Mutating a nanobody against elongation factor 1-beta

A valine on a β-strand sits in the middle of this binding site, offering a small hydrophobic surface between acidic neighbors. It belongs to the target, elongation factor 1-beta from a Thermoplasmatota archaeon. All structures and binding effects here are predictions drawn from modelled interfaces, and none has been measured.

Target sequence: MSEVMMVYKVMPDGTESDLDHIKREIKKTVEKHGTFKGSSEEKVAFGLKAIVAKLVVPDEGGIVDKIEEELKGIEEVQSVSAEDVTLID

Starting nanobody: QVQLVESGGGLVQPRGSLRLSCAASGFVSSILMMSWYRQAPGKEREMVSTILMKDDSTNYSDSVKGRFTISRDNAKNTVYLHMNSLKPEDTAVYYCNALTSSGSPWGQGTQVTVSS

Structure prediction before any mutation:
Amino acid sequence: MSEVMMVYKVMPDGTESDLDHIKREIKKTVEKHGTFKGSSEEKVAFGLKAIVAKLVVPDEGGIVDKIEEELKGIEEVQSVSAEDVTLID
Amino acid sequence: QVQLVESGGGLVQPRGSLRLSCAASGFVSSILMMSWYRQAPGKEREMVSTILMKDDSTNYSDSVKGRFTISRDNAKNTVYLHMNSLKPEDTAVYYCNALTSSGSPWGQGTQVTVSS
């Protein structure tokens, strides 16, 4: 069973979004399906930061699709973009 | 923004071979990974094979290892599934999926039927 390491960029709704809360919700979401490897903040524009999250999930059963949709559903998240994928096996 | 169209399915005898194609169009430069999945009637959709765009690394489910090969043709934005030594258990609708920066679209599927 192979796994994939994924890097997602999560854009909050605005400059006043609670990034720490969003990070916690990302971790909870990821841990339902795989392993949360961490997150960091990346400056995008004046006052706006994105969250860059790394995770590992099984490459099976549409889990990648499911993770993406659940991340998009987090409160105060505007968008979710896949930035990188690596096979781990 | 990315559209996927599968083709090449059909009826084949056991131990036969078939090549499926998945043609990608639209914003194809955003594609990070392409995969083949299959779903037999009454069963869950399962991963068959995966290929990464950045380095052509591949993965296969245990049920198809040694029999199926995934490949791609960058000039045509097309991914292939070369299926050999087909068994009745391989009968399913085969779907192409792409992980892109903005979403994970699916094709409409192509039916593969291996006579029993």
């Amino acid at each position: 069973m192979s796994e994939v390491m994924m890097v997602y960029k999560v854009m909050p709704d605005g400059t006043e979004s609670d990034l720490d809360h969003i990070k916690r919700e990302i971790k909870k979401t990821v841990e339902k399906h795989g392993t949360f490897k961490g997150s960091s903040e990346e400056k995008v524009a004046f006052g706006l930061k994105a969250i860059v999250a790394k995770l590992v999930v099984p490459d099976e059963g549409g889990i990648v699709d499911k993770i993406e949709e659940e991340l998009k559903g987090i409160e105060e998240v505007q968008s979710v973009s896949a930035e990188d994928v690596t096979l781990i096996d | 923004q990315v559209q996927l169209v599968e083709s090449g399915g059909g009826l084949v005898q056991p131990r036969g071979s078939l090549r499926l194609s998945c043609a990608a169009s639209g914003f194809v430069s955003s594609i990070l990974m392409m995969s083949w999945y299959r779903q037999a009637p009454g069963k869950e959709r399962e991963m068959v094979s995966t290929i990464l765009m950045k380095d052509d690394s591949t993965n296969y489910s245990d049920s198809v290892k040694g029999r199926f090969t995934i490949s791609r043709d960058n000039a045509k934005n097309t991914v292939y599934l070369h299926m050999n030594s087909l068994k009745p258990e391989d009968t399913a609708v085969y779907y192409c999926n792409a992980l892109t920066s903005s979403g994970s679209p699916w094709g409409q599927g192509t039916q593969v039927t291996v006579s029993s």

Residues are numbered sequentially along each chain, not by an antibody scheme. The central valine is target Val85, and the nanobody initially surrounds it with Leu32 (CDR1), Leu52 (CDR2) and Leu99 (CDR3). Every mutation is in the nanobody. Each variant is built from and compared with the working design, the best one so far.

1. The mutation p.Ser101Trp, in CDR3, is predicted to be severely damaging. Ser101 hydrogen-bonds through its backbone to target Ser81 and Ala82, whereas the variant has no reliable binding position. Tryptophan could in principle make the same backbone bonds, so its bulky, rigid ring may be hard to fit beside this strand. The starting nanobody remains the working design.

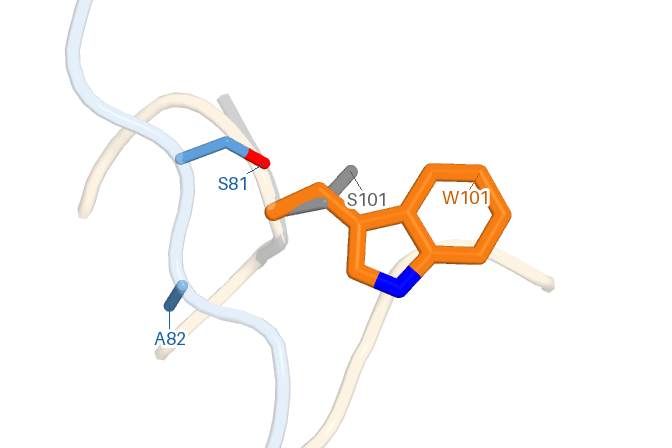
The mutation p.Ser101Trp is overlaid on the earlier pose beside target Ser81 and Ala82, with the old side chain gray, the new one orange and target residues blue. Dashes in these pictures mark polar contacts in a single prediction; the text follows the consensus of the predictions, so the two can differ.

2. For p.Leu99Phe, p.Ser102Pro and p.Ser104Val together, the predicted effect is strongly negative. In the working design, Leu99 rests on target Met6, Val64, Ala82 and Val85, Ser102 grazes the target's helix, and Ser104 hydrogen-bonds to its Glu68. The variant cannot be placed with confidence. A larger ring, a stiffer CDR3 or the missing hydroxyl could each be responsible, and none of the three is kept.

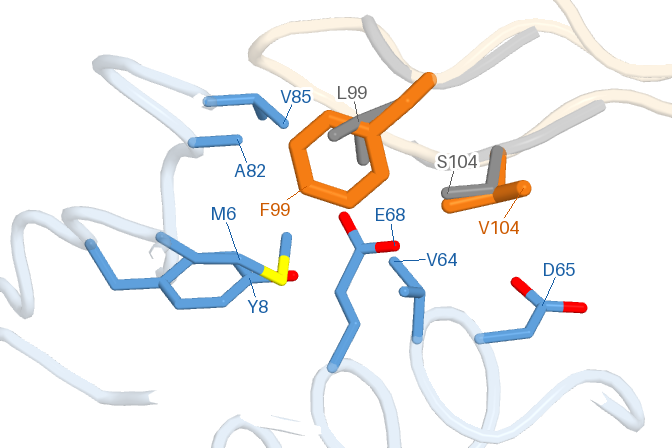
The mutations p.Leu99Phe and p.Ser104Val are overlaid on the earlier pose near target Met6, Val64, Glu68 and Val85.

3. Combining p.Thr50Arg, p.Leu99Ile and p.Ser101Arg is predicted to be highly advantageous. In CDR2, Thr50 offers only a hydrogen bond to target Asp59. Arg50 forms a salt bridge there, bonds to the backbone of target Ser2 and lies against target Val4 and Leu87. Ile99 gives up target Ala82 but holds the other hydrophobic partners, while Arg101 preserves the backbone bonds and adds a salt bridge to target Glu83. Elsewhere, binder Lys54 loses its hydrogen bonds to target Val85 and Thr86. Positive charges suit this acidic surface, although the credit cannot be divided among the mutations. This variant becomes the working design.

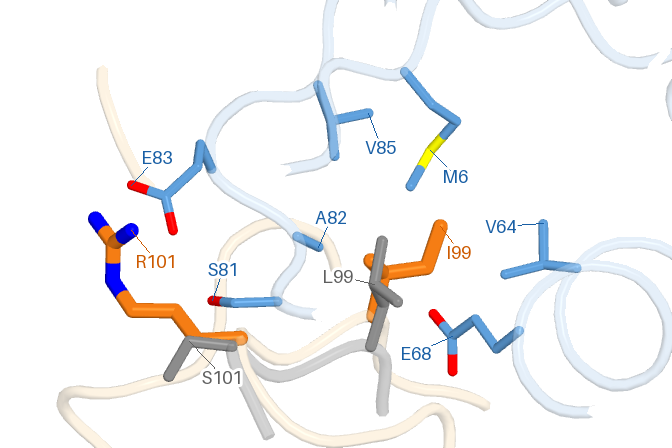
The mutations p.Leu99Ile and p.Ser101Arg are shown with target Met6, Val64, Ser81, Ala82, Glu83 and Val85.

4. A variant with p.Arg50Ile, p.Leu52Ile and p.Ser102Tyr has a negative predicted effect. Ile50 still touches target Asp59 and Leu87, but can form neither the salt bridge nor the bond to target Ser2. Ile52 meets target Val85 and Leu87 just as leucine does, and Tyr102 finds no lasting partner. The lost arginine is the likeliest cause, and the working design is unchanged.

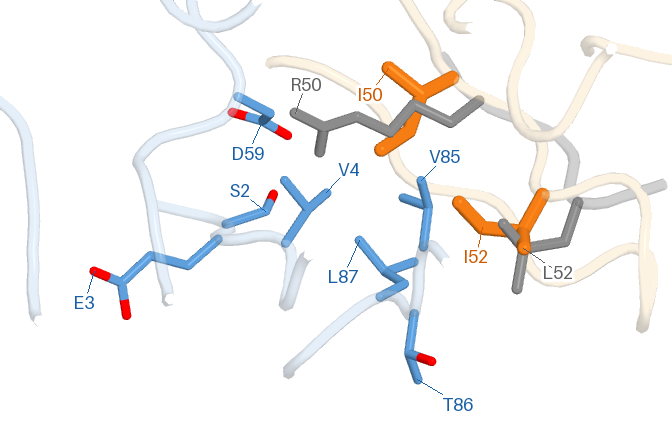
The mutations p.Arg50Ile and p.Leu52Ile are shown with target Ser2, Asp59, Val85 and Leu87.

5. Together, p.Arg50Leu, p.Ser57Gln and p.Thr100Ile are predicted to be very damaging. No dependable complex emerges, and the set is dropped. Binder Ser57 and Thr100 only brush target Leu87 and Ala82, respectively, so they have little contact to lose. Suspicion falls mainly on Leu50, which has no charge to pair with target Asp59.

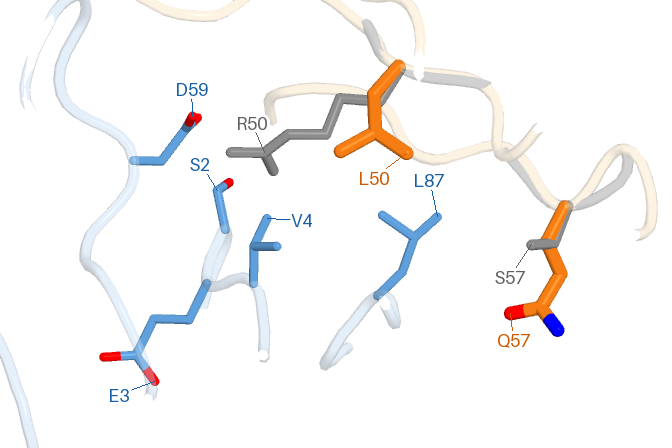
The mutations p.Arg50Leu and p.Ser57Gln are overlaid on the earlier pose near target Ser2, Val4, Asp59 and Leu87.

6. The predicted effect of p.Leu32Ser, p.Ile99Lys and p.Ser104Ala is sharply negative. Leu32 normally covers target Ala82, Asp84 and Val85, and Ile99 covers target Met6, Val64 and Val85. A small polar residue and a charged one are poor substitutes on such a largely hydrophobic surface, and Ala104 cannot hydrogen-bond to target Glu68 through its side chain. These changes may all contribute to the lack of a credible pose. None is retained.

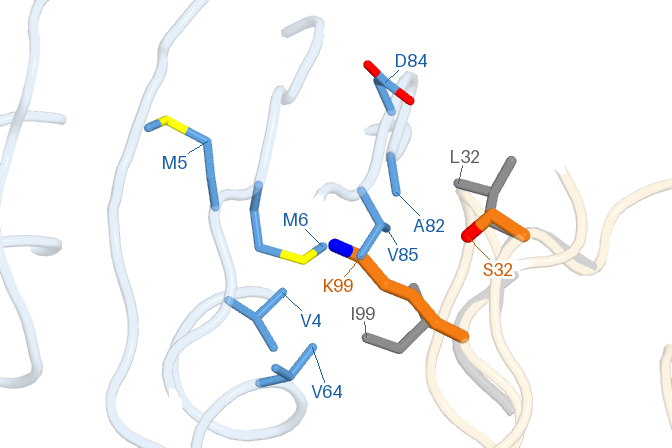
The mutations p.Ile99Lys and p.Leu32Ser are overlaid on the earlier pose near target Met6, Val64, Ala82 and Val85.

7. On its own, p.Leu52Pro is predicted to be damaging. Leucine spans target Val85 and Leu87, while the compact proline reaches only Leu87. Binder Lys54 regains a hydrogen bond to target Thr86, but this apparently does not make up for the lost packing or for any strain proline puts on CDR2. Leu52 stays.

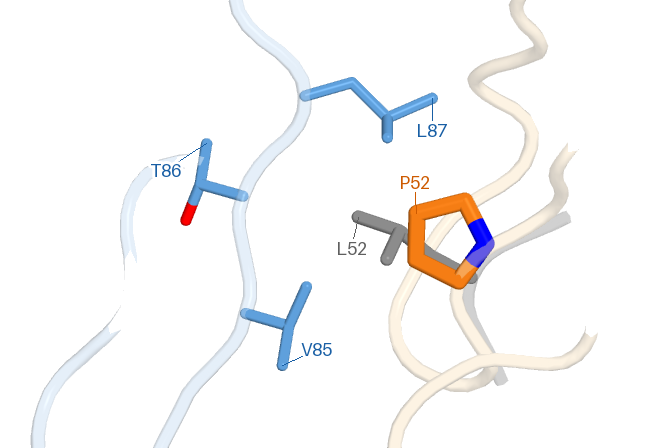
The mutation p.Leu52Pro is shown beside target Val85, Thr86 and Leu87.

8. With p.Leu52Lys, the predicted effect is strongly negative. Lys52 gives up the packing on target Val85 and Leu87, instead forming a salt bridge with target Asp84 and a hydrogen bond to the Val85 backbone. Meanwhile, binder Lys54 loses its own bridge to Asp84, and binder Arg50 leaves target Val4. The variant thus seems to sacrifice hydrophobic contact merely to swap one salt bridge for another, and it is set aside.

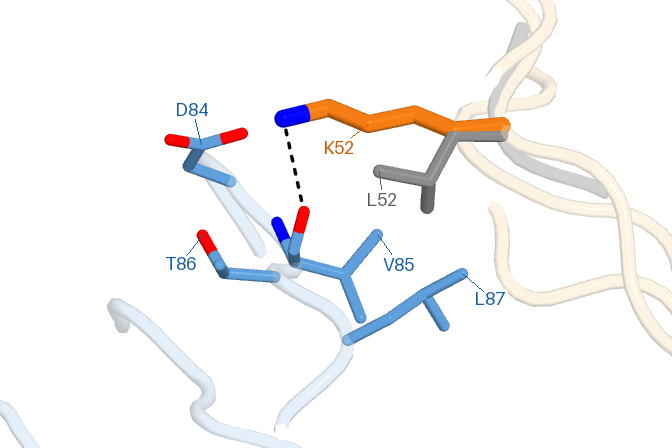
The mutation p.Leu52Lys is shown beside target Asp84, Val85 and Leu87.

9. The combination of p.Leu32Phe, p.Arg50Gln and p.Ile99Tyr is predicted to be severely damaging. Its position on the target is uncertain. Glutamine can donate hydrogen bonds but lacks arginine's charge for target Asp59, and two aromatic rings may crowd the space around target Val85 that Leu32 and Ile99 fill. The causes cannot be separated, and the working design stands.

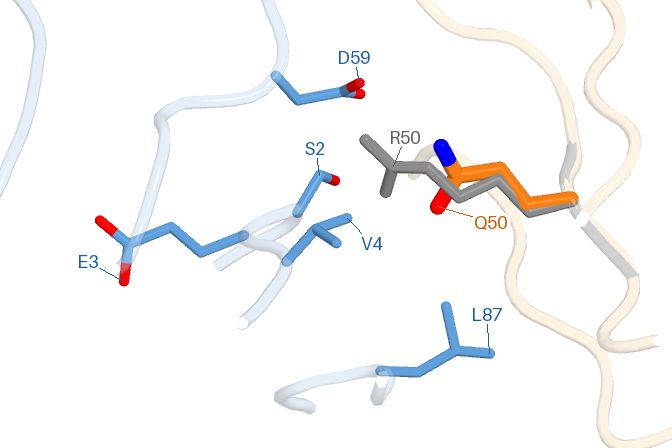
The mutation p.Arg50Gln is overlaid on the earlier pose near target Ser2, Val4, Asp59 and Leu87.

10. For p.Leu32Phe, p.Thr58Tyr and p.Ile99Phe, the predicted effect is negative. The nanobody settles in a shifted position. Phe32 lies on target Val64 and Val85, leaving Ala82 and Asp84, while Phe99 leaves target Met6 and adds Val4, Asp59 and Ile63. Binder residue 58 only skims target Leu87 before and after. The rings appear to fit only by displacing the interface, so the aliphatic residues stay, as does Thr58.

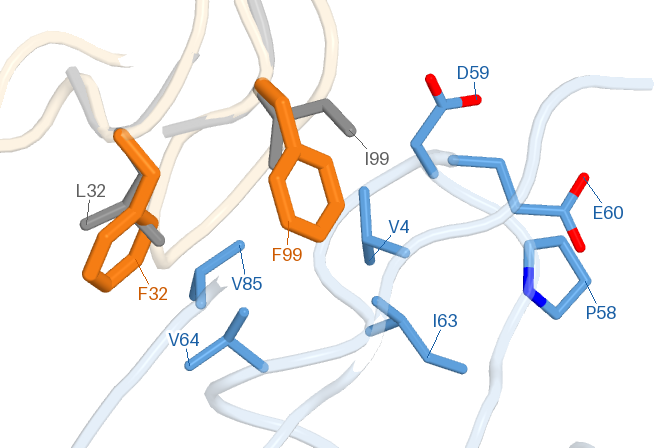
The mutations p.Ile99Phe and p.Leu32Phe are shown near target Val4, Asp59, Ile63, Val64 and Val85, with the old binder overlaid on the new pose.

11. The single mutation p.Arg50Phe is predicted to be highly damaging, and no trustworthy pose is found. Phenylalanine might cover target Val4 and Leu87, but it cannot reproduce the polar bonds to target Asp59 and Ser2. Because nothing else is mutated, the loss traces directly to position 50, where arginine is kept.

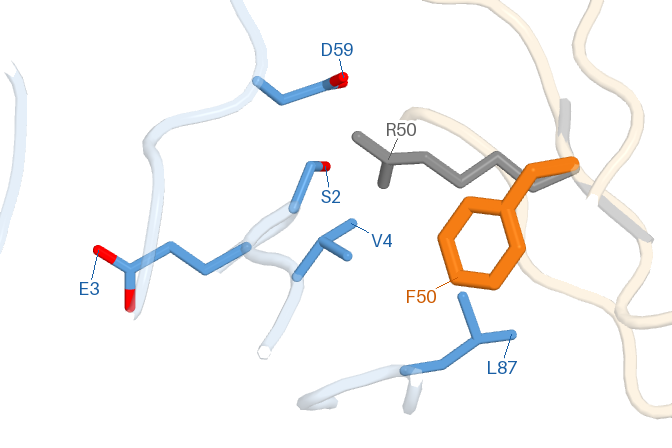
The mutation p.Arg50Phe is overlaid on the earlier pose near target Ser2, Val4, Asp59 and Leu87.

12. Taken alone, p.Arg50Ile has a strongly negative predicted effect. Ile50 touches target Asp59 and Leu87, but the salt bridge, the bond to target Ser2 and the contact with target Val4 disappear. New contacts at target Glu60 and Thr86 do not compensate, and Arg50 remains. This supports the reading of variant 4, although the contacts do not explain why that triple mutant suffers less.

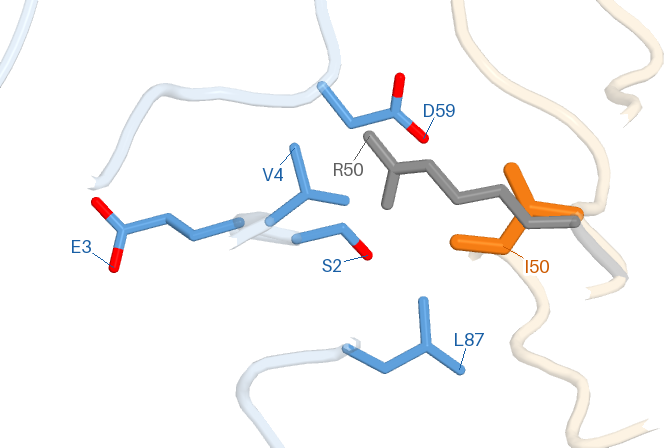
The mutation p.Arg50Ile is shown with target Ser2, Val4, Asp59 and Leu87.

13. The CDR2 mutation p.Lys54Gly is predicted to be advantageous. The salt bridge to target Asp84 goes, and glycine makes no lasting contact. The gains appear in the nanobody framework: Tyr37 meets target Gly62, Arg45 bonds to the backbone of target Gly61, and Met47 trades its packing on target Asp59 for a backbone bond with Glu60. Binder Trp106 also leaves target Gly61. Exposed salt bridges often contribute little, and releasing this one may let the framework sit better against the target loop. The variant is the new working design.

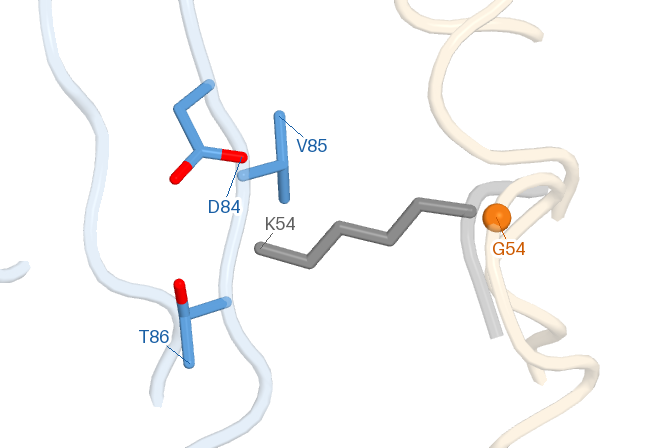
The mutation p.Lys54Gly is shown beside target Asp84, Val85 and Thr86.

14. Introducing p.Leu32Asn, p.Arg50Thr and p.Arg101Ser has a heavily negative predicted effect, with no convincing placement on the target. Both arginines revert to their starting residues, removing the charges that pair with target Asp59 and Glu83. Asn32 also puts a polar amide where leucine covers target Val85. The loss of Arg50 is probably part of the cause, and all three mutations are discarded.

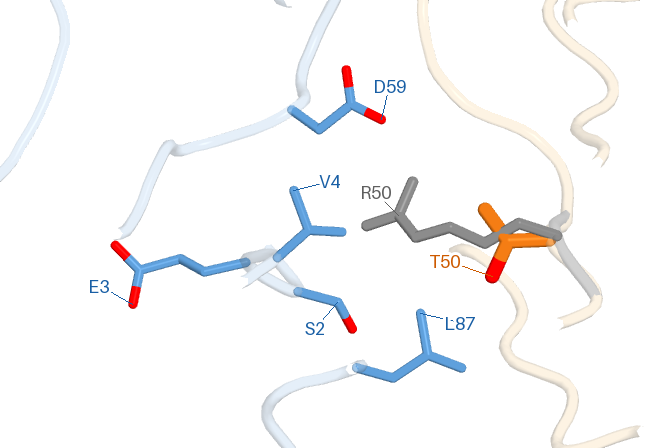
The mutation p.Arg50Thr is overlaid on the earlier pose near target Ser2, Val4, Asp59 and Leu87.

15. The mutation p.Leu52Gly is predicted to be very damaging. Glycine has no side chain to lay across target Val85 and Leu87, and the model no longer settles on a binding position. Together with the proline and lysine results, this suggests that position 52 needs a hydrophobic group able to reach both. Leucine is retained.

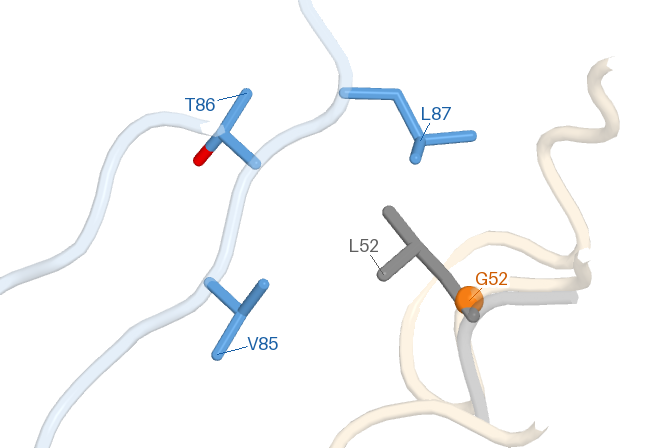
The mutation p.Leu52Gly is overlaid on the earlier pose beside target Val85, Thr86 and Leu87.

16. In CDR3, p.Thr100Met, p.Gly103Lys and p.Ser104Lys are jointly predicted to be severely damaging. Thr100 and Gly103 have only marginal contact, while Ser104 sits against target Asp65 and hydrogen-bonds to target Glu68. Lysines might seem suited to this acidic helix, yet the variant yields no reliable pose. The longer side chains may lack room, or the loop may need its glycine. The working design is kept.

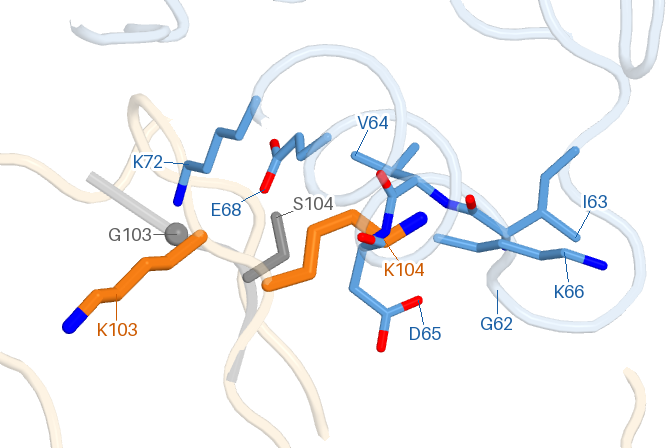
The mutations p.Ser104Lys and p.Gly103Lys are overlaid on the earlier pose near target Asp65, Glu68 and Lys72.

17. For p.Leu52Asp, p.Ile99Pro and p.Arg101His, the predicted effect is strongly negative, and the complex cannot be modelled confidently. Asp52 puts a negative charge where leucine covers target Val85 and Leu87. Pro99 may distort CDR3 and lose isoleucine's reach to target Met6 and Val64, while the mostly neutral His101 is a weak partner for target Glu83. Any of these could matter, and none is carried forward.

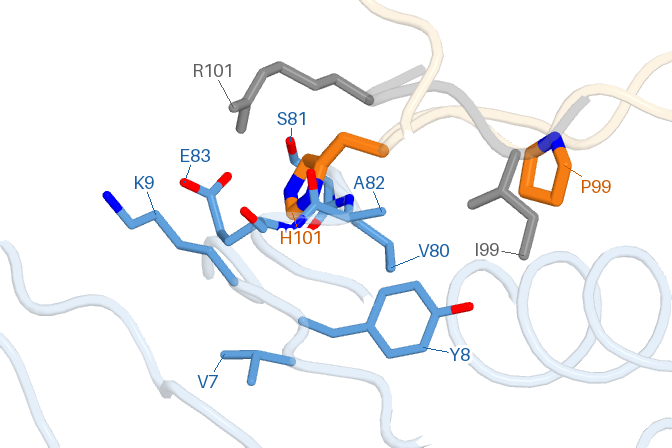
The mutations p.Arg101His and p.Ile99Pro are overlaid on the earlier pose near target Ser81, Ala82 and Glu83.

The best design overall is variant 13, which carries p.Thr50Arg, p.Lys54Gly, p.Leu99Ile and p.Ser101Arg. Its interface is modelled with confidence, and it is predicted to bind far better than the starting nanobody.

Final nanobody: QVQLVESGGGLVQPRGSLRLSCAASGFVSSILMMSWYRQAPGKEREMVSRILMGDDSTNYSDSVKGRFTISRDNAKNTVYLHMNSLKPEDTAVYYCNAITRSGSPWGQGTQVTVSS

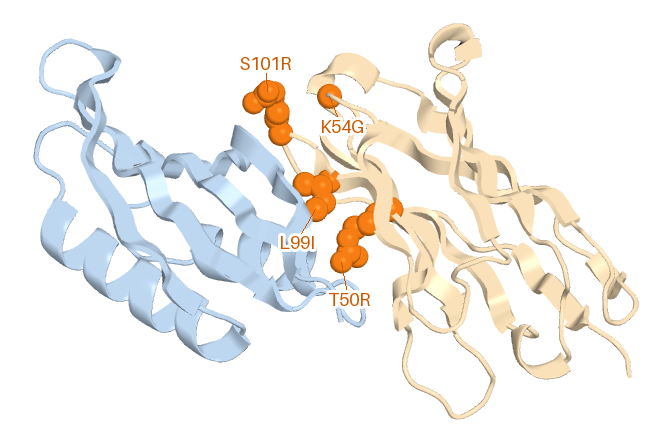
The whole final complex is shown with the target pale blue, the binder pale orange and the side chains that differ from the start as orange spheres.

The predictions favor a binder that covers target Val85 and its hydrophobic neighbors with medium-sized aliphatic side chains: Leu32, Leu52 and Ile99. Single mutations support this most directly at position 52. They also favor arginine at binder position 50, where one side chain pairs with target Asp59, bonds to Ser2 and packs on Val4 and Leu87. Binder Arg101, facing target Glu83, and the small Ser104, facing target Glu68, complete the favored interface, though their individual worth is untested. At binder position 54, glycine is preferred to lysine, with the framework bonding to the target's Glu60–Gly62 loop.

The predictions argue against uncharged replacements for Arg50, against shortening or charging position 52, and against tryptophan at 101. Aromatic or polar residues at 32 and 99 also fare poorly, though only combinations test them. Even on this acidic target, added positive charge is not favored where it displaces hydrophobic packing.